The binder covered a patch on a phage integrase family protein from Actinomycetes, where helical surface and adjoining loops presented tryptophan and aliphatic side chains among charged ones.

Target sequence: MTDNDIAEAAAAATTPATRLTLALAAIHAARTTDIGQLLIDDIDLGNRRLTVAGRTRPLDDLTHEALLDWLDYRRATWPNTANPHLLINRLTAVRTCPVGRVWITKAFWGLEATLDRLHADRQLEESLTHGPDPLHLAAVFGLSPGTAIRYAAAARQLLDTPAEQHDPHS

Starting design, a 74-residue minibinder: MTYEEFKEDLEYVMDEMGFPEELKKRGIERFKFEMSKYDEDSPEGMEKFFDSMDDQMKELYKEYLELKRKKEKQ

Folding the sequences together gives this model.
């Protein structure tokens, strides 16, 4: 991974959609399919909860900020959309289908990795009792050390929260 | 996902990012050729095609970045 690859990945992370996609993948270990399938109803802002692939977890501050930014942009851009998915684009806003695989993965093209490889790194949930290593995150995602530290801190906060066994929608 | 759904998604992304028309055309032709190596009527065949495309999409994006850098230096 080159310095130019890192710079391009950072530039790609400037949109609300890209920041949300990165947070979902890096912090909540969401796969490409999971990200595309997320519904507005999977987000519980009032209780600060997120349900991904049937698992409900607390929203970390970084993902929460990205969600608010994205939802503001989504409402301003497509106020009349009937699409139930969290992530939409100009093509899908007039449909009810999820956004496509290419559109999601473009956020990671400069990282030499796909969202599926990022899901392989999700083994952090299964093997880590110590929290994510910021240097490993920087290497995997091609992120600045400061951004990687923020993602690692958010993931540590999530792992430190006791497991919740509750119905996300009653 | 069908090849036509993939193609529509890819074309939308290339347009959104501002790819030059010649690069878009080359990219579509390249992926159409690659699709011919797989059985589009087989769900397993389509999964193998999509798995193979990650590297090729990264290569197409690298070509776009190189063209963009050359234009910015002129």
């Amino acid at each position: 991974m080159t310095d130019n690859d890192i710079a391009e990945a950072a530039a790609a992370a400037t949109t609300p959609a890209t920041r949300l996609t990165l947070a979902l993948a890096a912090i909540h270990a969401a796969r490409t399919t999971d990200i595309g399938q997320l519904l507005i109803d999977d987000i519980d802002l009032g209780n600060r909860r997120l349900t991904v692939a049937g698992r409900t977890r607390p929203l970390d501050d970084l993902t929460h900020e990205a969600l608010l930014d994205w939802l503001d942009y989504r409402r301003a851009t497509w106020p009349n959309t009937a699409n139930p998915h969290l992530l939409i684009n100009r093509l899908t806003a007039v449909r009810t289908c999820p956004v496509g695989r290419v559109w999601i993965t473009k956020a990671f093209w400069g990282l030499e990795a796909t969202l599926d490889r990022l899901h392989a790194d999700r083994q952090l949930e299964e093997s880590l009792t110590h929290g994510p290593d910021p240097l490993h995150l920087a290497a995997v995602f091609g992120l600045s050390p400061g951004t990687a530290i923020r993602y690692a801190a958010a993931a540590r906060q999530l792992l430190d929260t006791p497991a919740e066994q509750h119905d996300p929608h009653s | 996902m069908t090849y036509e759904e993939f193609k529509e998604d890819l074309e939308y992304v290339m347009d959104e990012m501002g790819f030059p028309e010649e690069l878009k055309k080359r990219g579509i032709e390249r992926f159409k050729f690659e699709m011919s190596k797989y059985d589009e009527d087989s769900p397993e065949g389509m999964e193998k095609f999509f798995d193979s495309m990650d590297d090729q999409m990264k290569e197409l994006y690298k070509e776009y970045l190189e063209l963009k850098r050359k234009k910015e230096k002129q």

All structures and effects described here came from computation, and none was measured in the laboratory. Each mutant was made from the working design, the best found up to that point, and compared with it.

## Mutant 1: D54S

D54S, in the binder's third helix, greatly reduced predicted binding. The aspartate had formed a salt bridge with target R101, while lying near the like charge of target D116. The mutant could not be placed reliably, perhaps because a short, neutral serine offered the arginine too little.

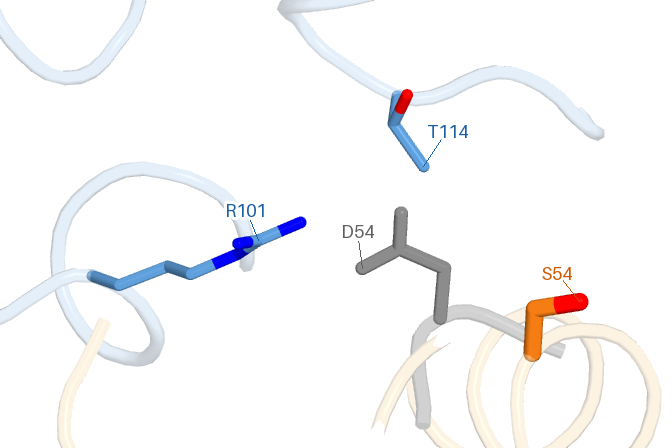
D54S overlaid on the earlier pose near target R101 and T114, with the old side chain gray, the new one orange and target residues blue. In every panel, a dashed line is a polar contact in that particular model; a bond that most other predictions lack is treated as absent in the text.

## Mutant 2: E16S and Y61F

With E16S in the first helix and Y61F in the third, the mutant scored far below the working design. E16 had hydrogen-bonded to target W103 and paired with target K106, and Y61 had rested against target W109. Serine lacked glutamate's reach and charge, and phenylalanine lacked the hydroxyl, but either loss could have left the binding mode uncertain.

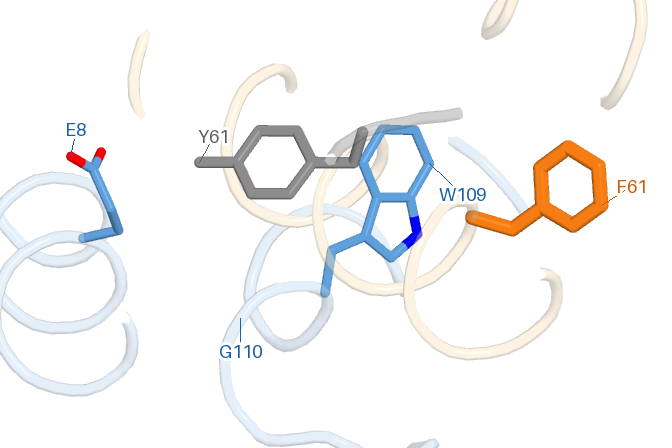
Y61F superimposed on the earlier pose, with target E8, W109 and G110.

## Mutant 3: Y12K, D51N and R69H

Predicted affinity decreased sharply with Y12K, D51N and R69H, and no dependable complex emerged. In the first helix, Y12 had lain against target N89, R90, L91 and W103, hydrogen-bonding to the R90 backbone. The two third-helix residues had only grazed the target. Loss of the ring was therefore the likeliest cause, though it was not tested alone.

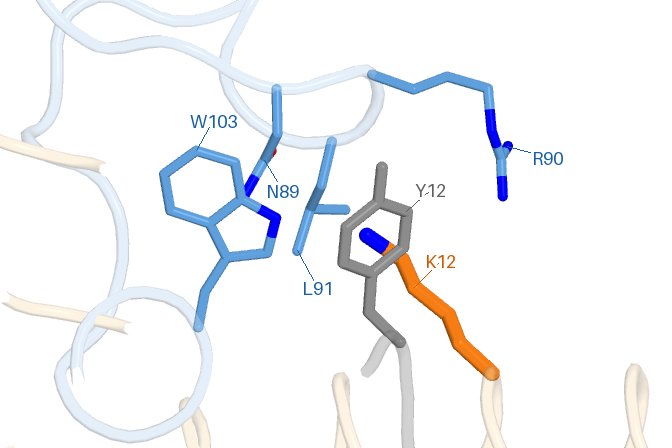
Y12K overlaid on the earlier pose, among target N89, R90, L91 and W103.

## Mutant 4: V13L, E16M and L65Y

The mutant bearing V13L, E16M and L65Y was expected to be a much weaker binder, and its position was unresolved. First-helix V13 had nestled among target V102, W103, K106 and W109, while third-helix L65 had touched the target's E8. Larger residues may have crowded these sites, and methionine could not reproduce the polar bonds of binder E16.

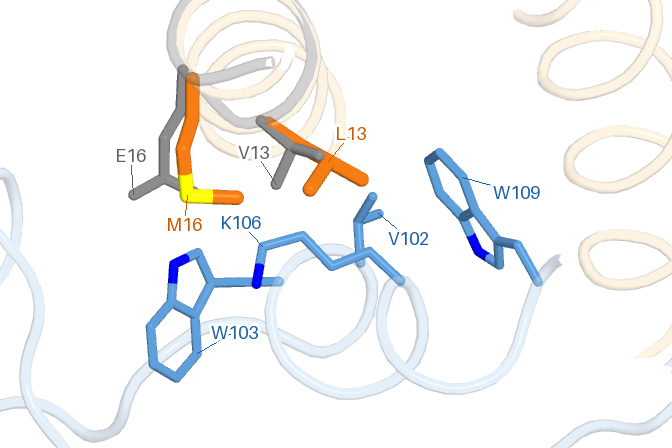
V13L and E16M superimposed on the earlier pose, facing target V102, W103, K106 and W109.

## Mutant 5: E8R, D9F and D51E

Together, E8R, D9F and D51E severely reduced predicted binding and left no credible placement. In the first helix, binder E8 had touched target L91 and paired with target R95, and D9 had hydrogen-bonded to the backbone of target R101, V102 and W103. Arginine would oppose the charge of R95, and phenylalanine could not accept those bonds. Either might have outweighed the peripheral D51E.

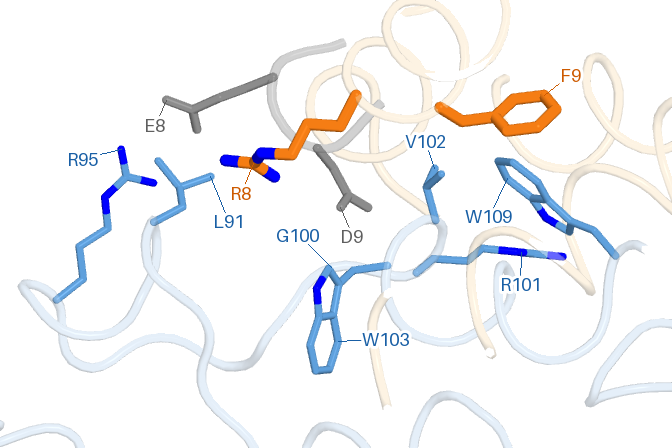
D9F and E8R overlaid on the earlier pose, near target L91, R95 and G100 to W103.

## Mutant 6: S36K

S36K, in the second helix, scored far below the working design. The serine had made no persistent contact with the target, so contacts did not explain why the mutant's placement became uncertain. The starting complex may have been easy to unsettle, a reason for caution in interpreting similar losses.

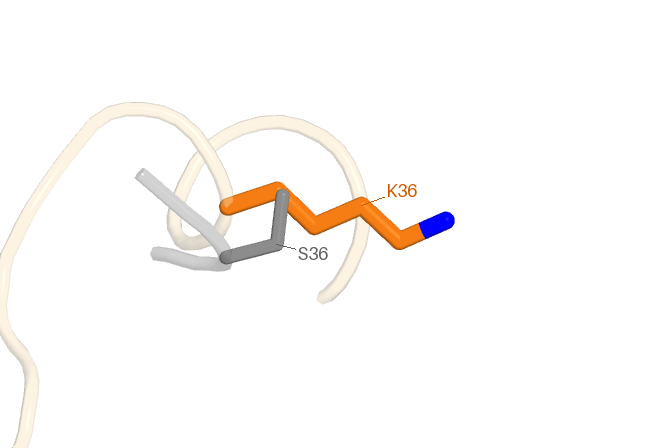
S36K superimposed on the earlier pose, with no target residue near enough to draw.

## Mutant 7: E8K and L65T

Predicted affinity decreased with E8K and L65T. Neither new residue stayed in contact, so the binder gave up its interactions there with target L91, R95 and E8. Binder M57 also left target V102, while M53 reached target R101 and Y61 reached target G110. Repulsion between lysine and R95 plausibly contributed, as might the shorter threonine.

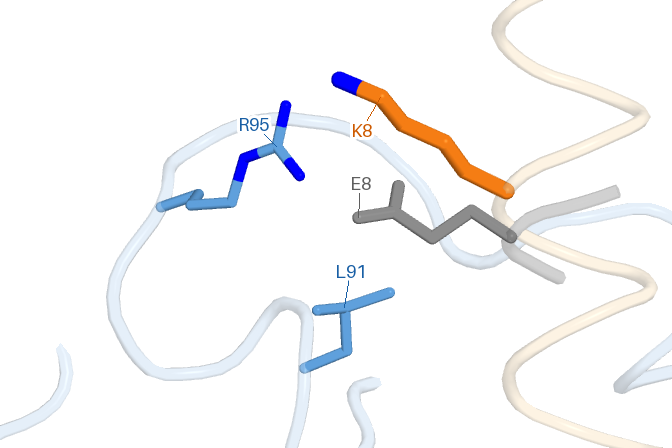
E8K beside target L91 and R95.

## Mutant 8: E16G and D54R

E16G with D54R gave what was expected to be a far weaker binder, with no trustworthy orientation. Glycine removed the side chain that had engaged target W103 and K106, and tends to destabilize helices. Arginine replaced the partner of target R101 with a like charge. Their effects could not be separated.

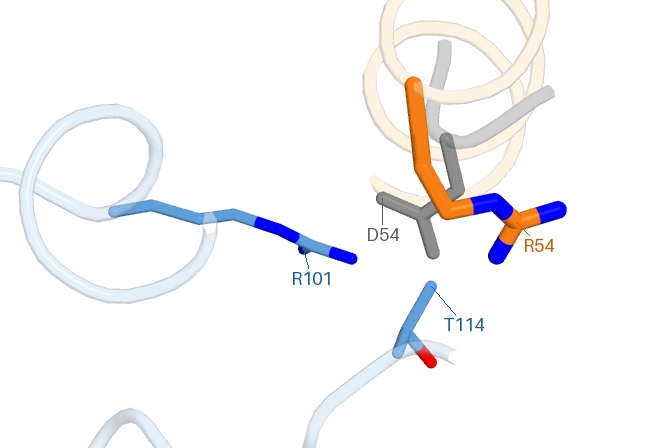
D54R overlaid on the earlier pose, near target R101 and T114.

## Mutant 9: E8W

E8W improved predicted binding and was carried forward. Tryptophan gave up the salt bridge with target R95 but still lay against target L91, whose nonpolar side chain may have suited the broad ring. Elsewhere, binder M17, F50 and Y61 gained contact with target K106, R101 and G110, respectively, and M57 lost target V102. The benefit may thus have come partly from a resettled interface.

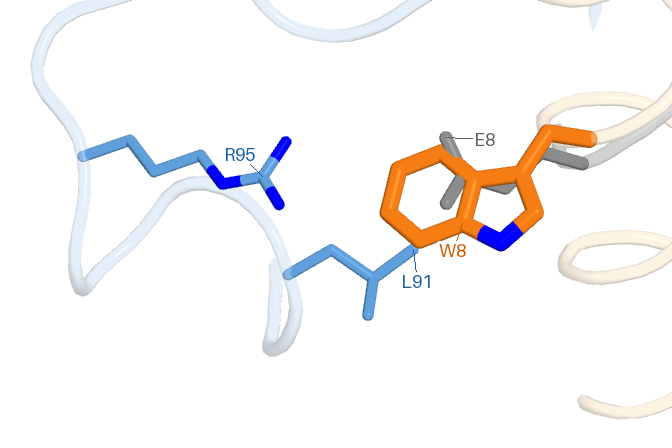
E8W next to target L91 and R95.

## Mutant 10: V13M

Predicted affinity decreased steeply with V13M alone. Valine had fitted among target V102, W103, K106 and W109, whereas the methionine mutant found no well-defined position. Both residues are nonpolar, which suggested that this site selected for a compact shape.

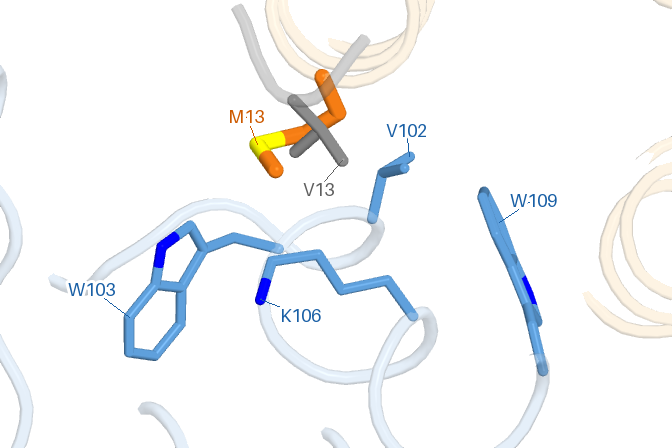
V13M among target V102, W103, K106 and W109.

## Mutant 11: Y12F and R30K

The pair Y12F and R30K scored above the working design and replaced it. By this stage Y12 touched only target L91 and W103, without its earlier hydrogen bond, so the hydroxyl was probably dispensable. Phenylalanine kept both contacts and added target N89. Second-helix position 30 made no lasting contact with either side chain, although its contribution could not be excluded.

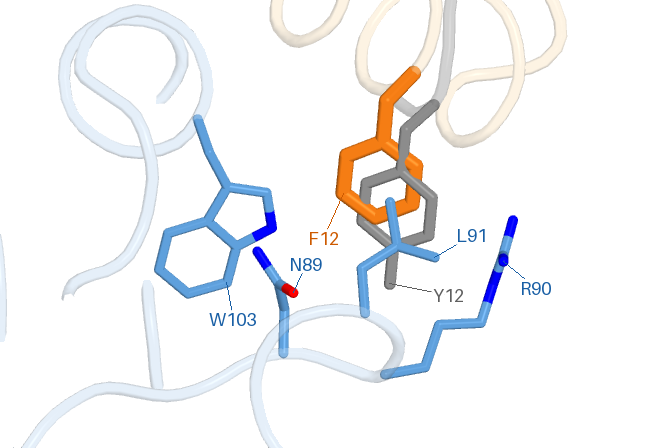
Y12F with target N89, R90, L91 and W103.

## Mutant 12: D9L, D54E and K62L

Predicted binding was greatly reduced by D9L, D54E and K62L, and the complex became ill defined. Leucine could replace neither the hydrogen bonds from D9 to the backbone of target R101 and V102 nor the salt bridge that third-helix K62 then made with target D116. D54E preserved the charge facing R101 but lengthened the side chain. Any of these may have mattered.

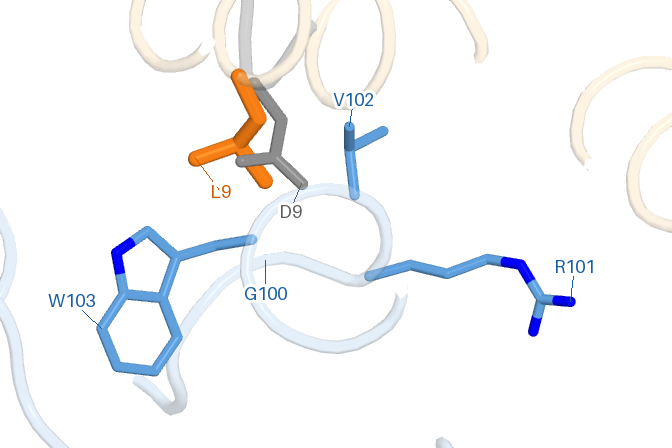
D9L superimposed on the earlier pose, against target G100, R101, V102 and W103.

## Mutant 13: W8E, D15E and F50N

Predicted affinity increased with W8E, D15E and F50N, and all three were retained. The restored glutamate regained its salt bridge with target R95 and still touched target L91. Third-helix N50 lay against target R101 as phenylalanine had, offering a more polar neighbor to the arginine. First-helix position 15 remained out of contact, and binder K62 lost its packing against target D116. Since tryptophan had earlier outscored glutamate, the gain may have depended on the other substitutions.

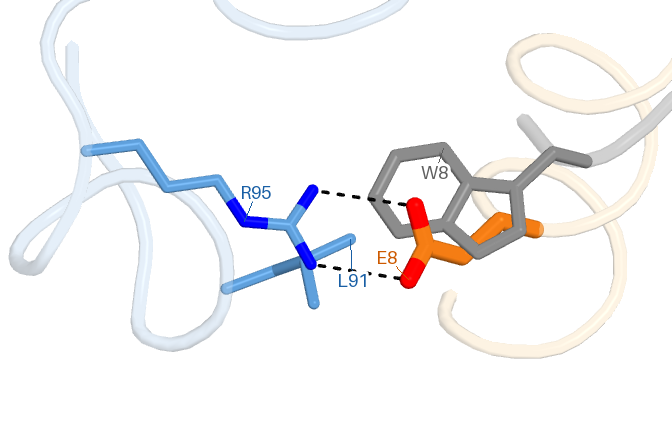
W8E beside target L91 and R95.

## Mutant 14: D54L and K62D

The D54L and K62D mutant was expected to be a weaker binder. Leucine exchanged the salt bridge with target R101 for packing against target V102 and T105, while binder E47 took over pairing with the arginine, apparently without making up the loss. Binder L10 and K58 lost contact with target V102 and E112, respectively. Position 62 had no stable contact before or after, though its charge reversal may have contributed.

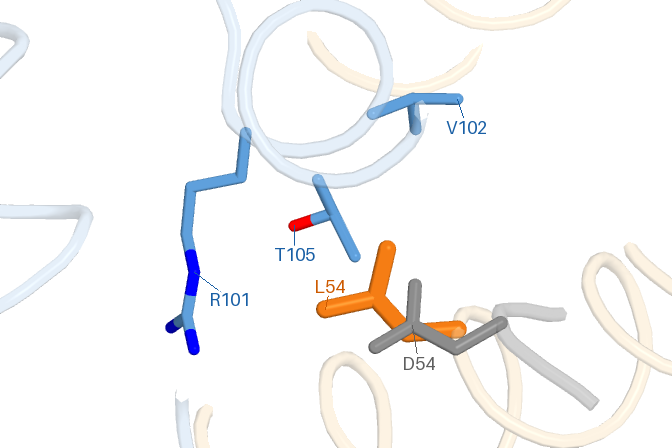
D54L near target R101, V102 and T105.

## Mutant 15: V13F

V13F scored far below the working design. The ring touched target V102, K106 and W109 but lost W103, and binder M17 parted from W109. A new contact between binder R69 and target R117 did not compensate. Like leucine and methionine, phenylalanine seemed too large for the valine's place.

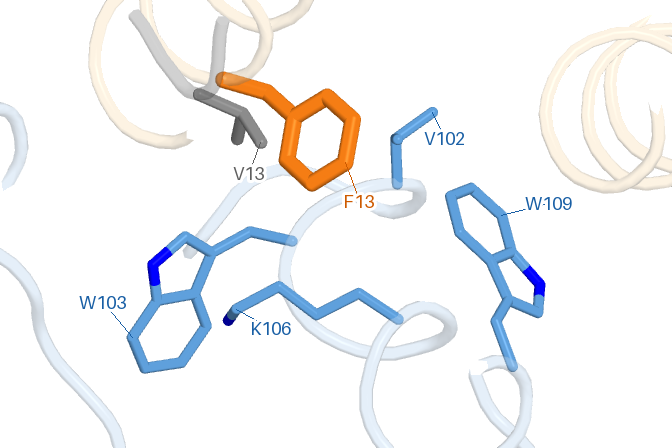
V13F facing target V102, W103, K106 and W109.

## Mutant 16: M17F

M17F, in the first helix, left predicted binding essentially unchanged, and methionine was kept. Both side chains lay against target K106 and W109. This site, one turn from binder V13, apparently accepted either a flexible nonpolar chain or a ring.

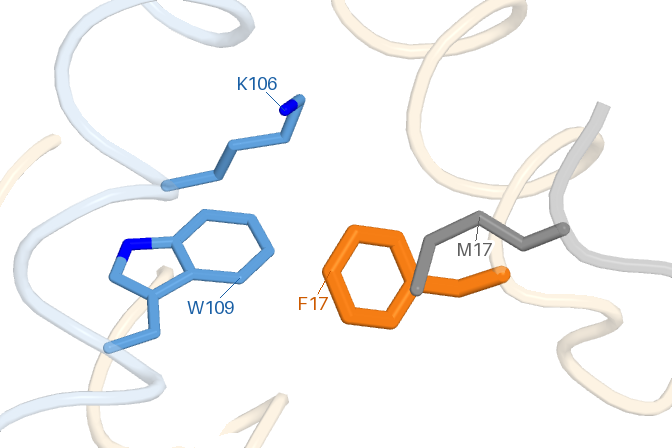
M17F against target K106 and W109.

## Mutant 17: L10F, D54E and K58F

With L10F, D54E and K58F, predicted affinity decreased greatly. First-helix F10 still touched target V102, and E54 still paired with target R101. Third-helix F58 extended the lysine's contact with target E112 to W109, A113 and D116, and binder E16 regained its salt bridge with target K106. These added contacts did not explain the decline, though replacing a positive charge with a ring beside two acidic residues may have been costly.

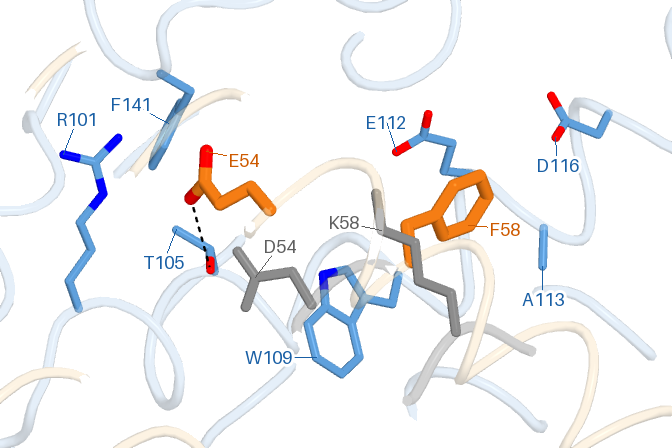
K58F and D54E, with target R101, T105, W109, E112, A113 and D116.

## What the target favored

The best design overall was mutant 13, which differed from the start by Y12F, D15E, R30K and F50N. It scored far above the starting design, and its interface was modelled with confidence.

Final sequence: MTYEEFKEDLEFVMEEMGFPEELKKRGIEKFKFEMSKYDEDSPEGMEKFNDSMDDQMKELYKEYLELKRKKEKQ

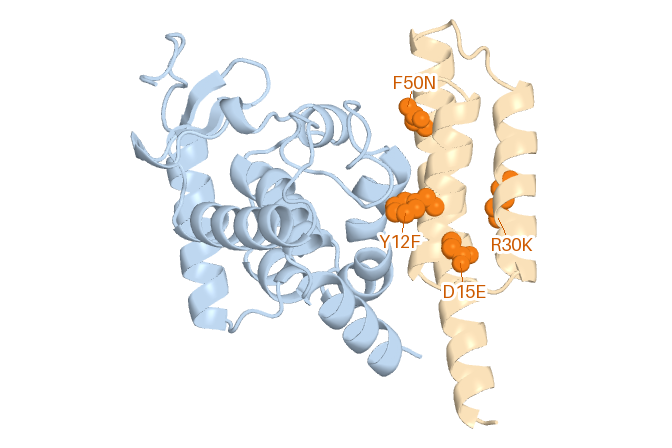
The final complex, with the target pale blue, the binder pale orange and side chains differing from the start shown as orange spheres.

The predictions favored a first helix with compact V13 among target V102, W103, K106 and W109, and an aromatic ring at binder position 12 against target N89 to L91. Binder F6 and L10 covered target V102, while M17, M57 and Y61 supplied nonpolar packing around target W109.

Among the binder's polar residues, the predictions favored aspartate at 54 for target R101. They also supported keeping D9 for the backbone of target R101 to W103, and E16 for target W103, although these two were changed only in combinations. Binder position 8 accepted glutamate or tryptophan beside target L91 and R95, and position 17 accepted methionine or phenylalanine.

The clearest changes to avoid were enlarging binder V13 and replacing D54. Mutants with a positive charge at binder position 8 or a nonpolar residue at 9 also scored below the working design, and added contacts alone did not ensure stronger predicted binding.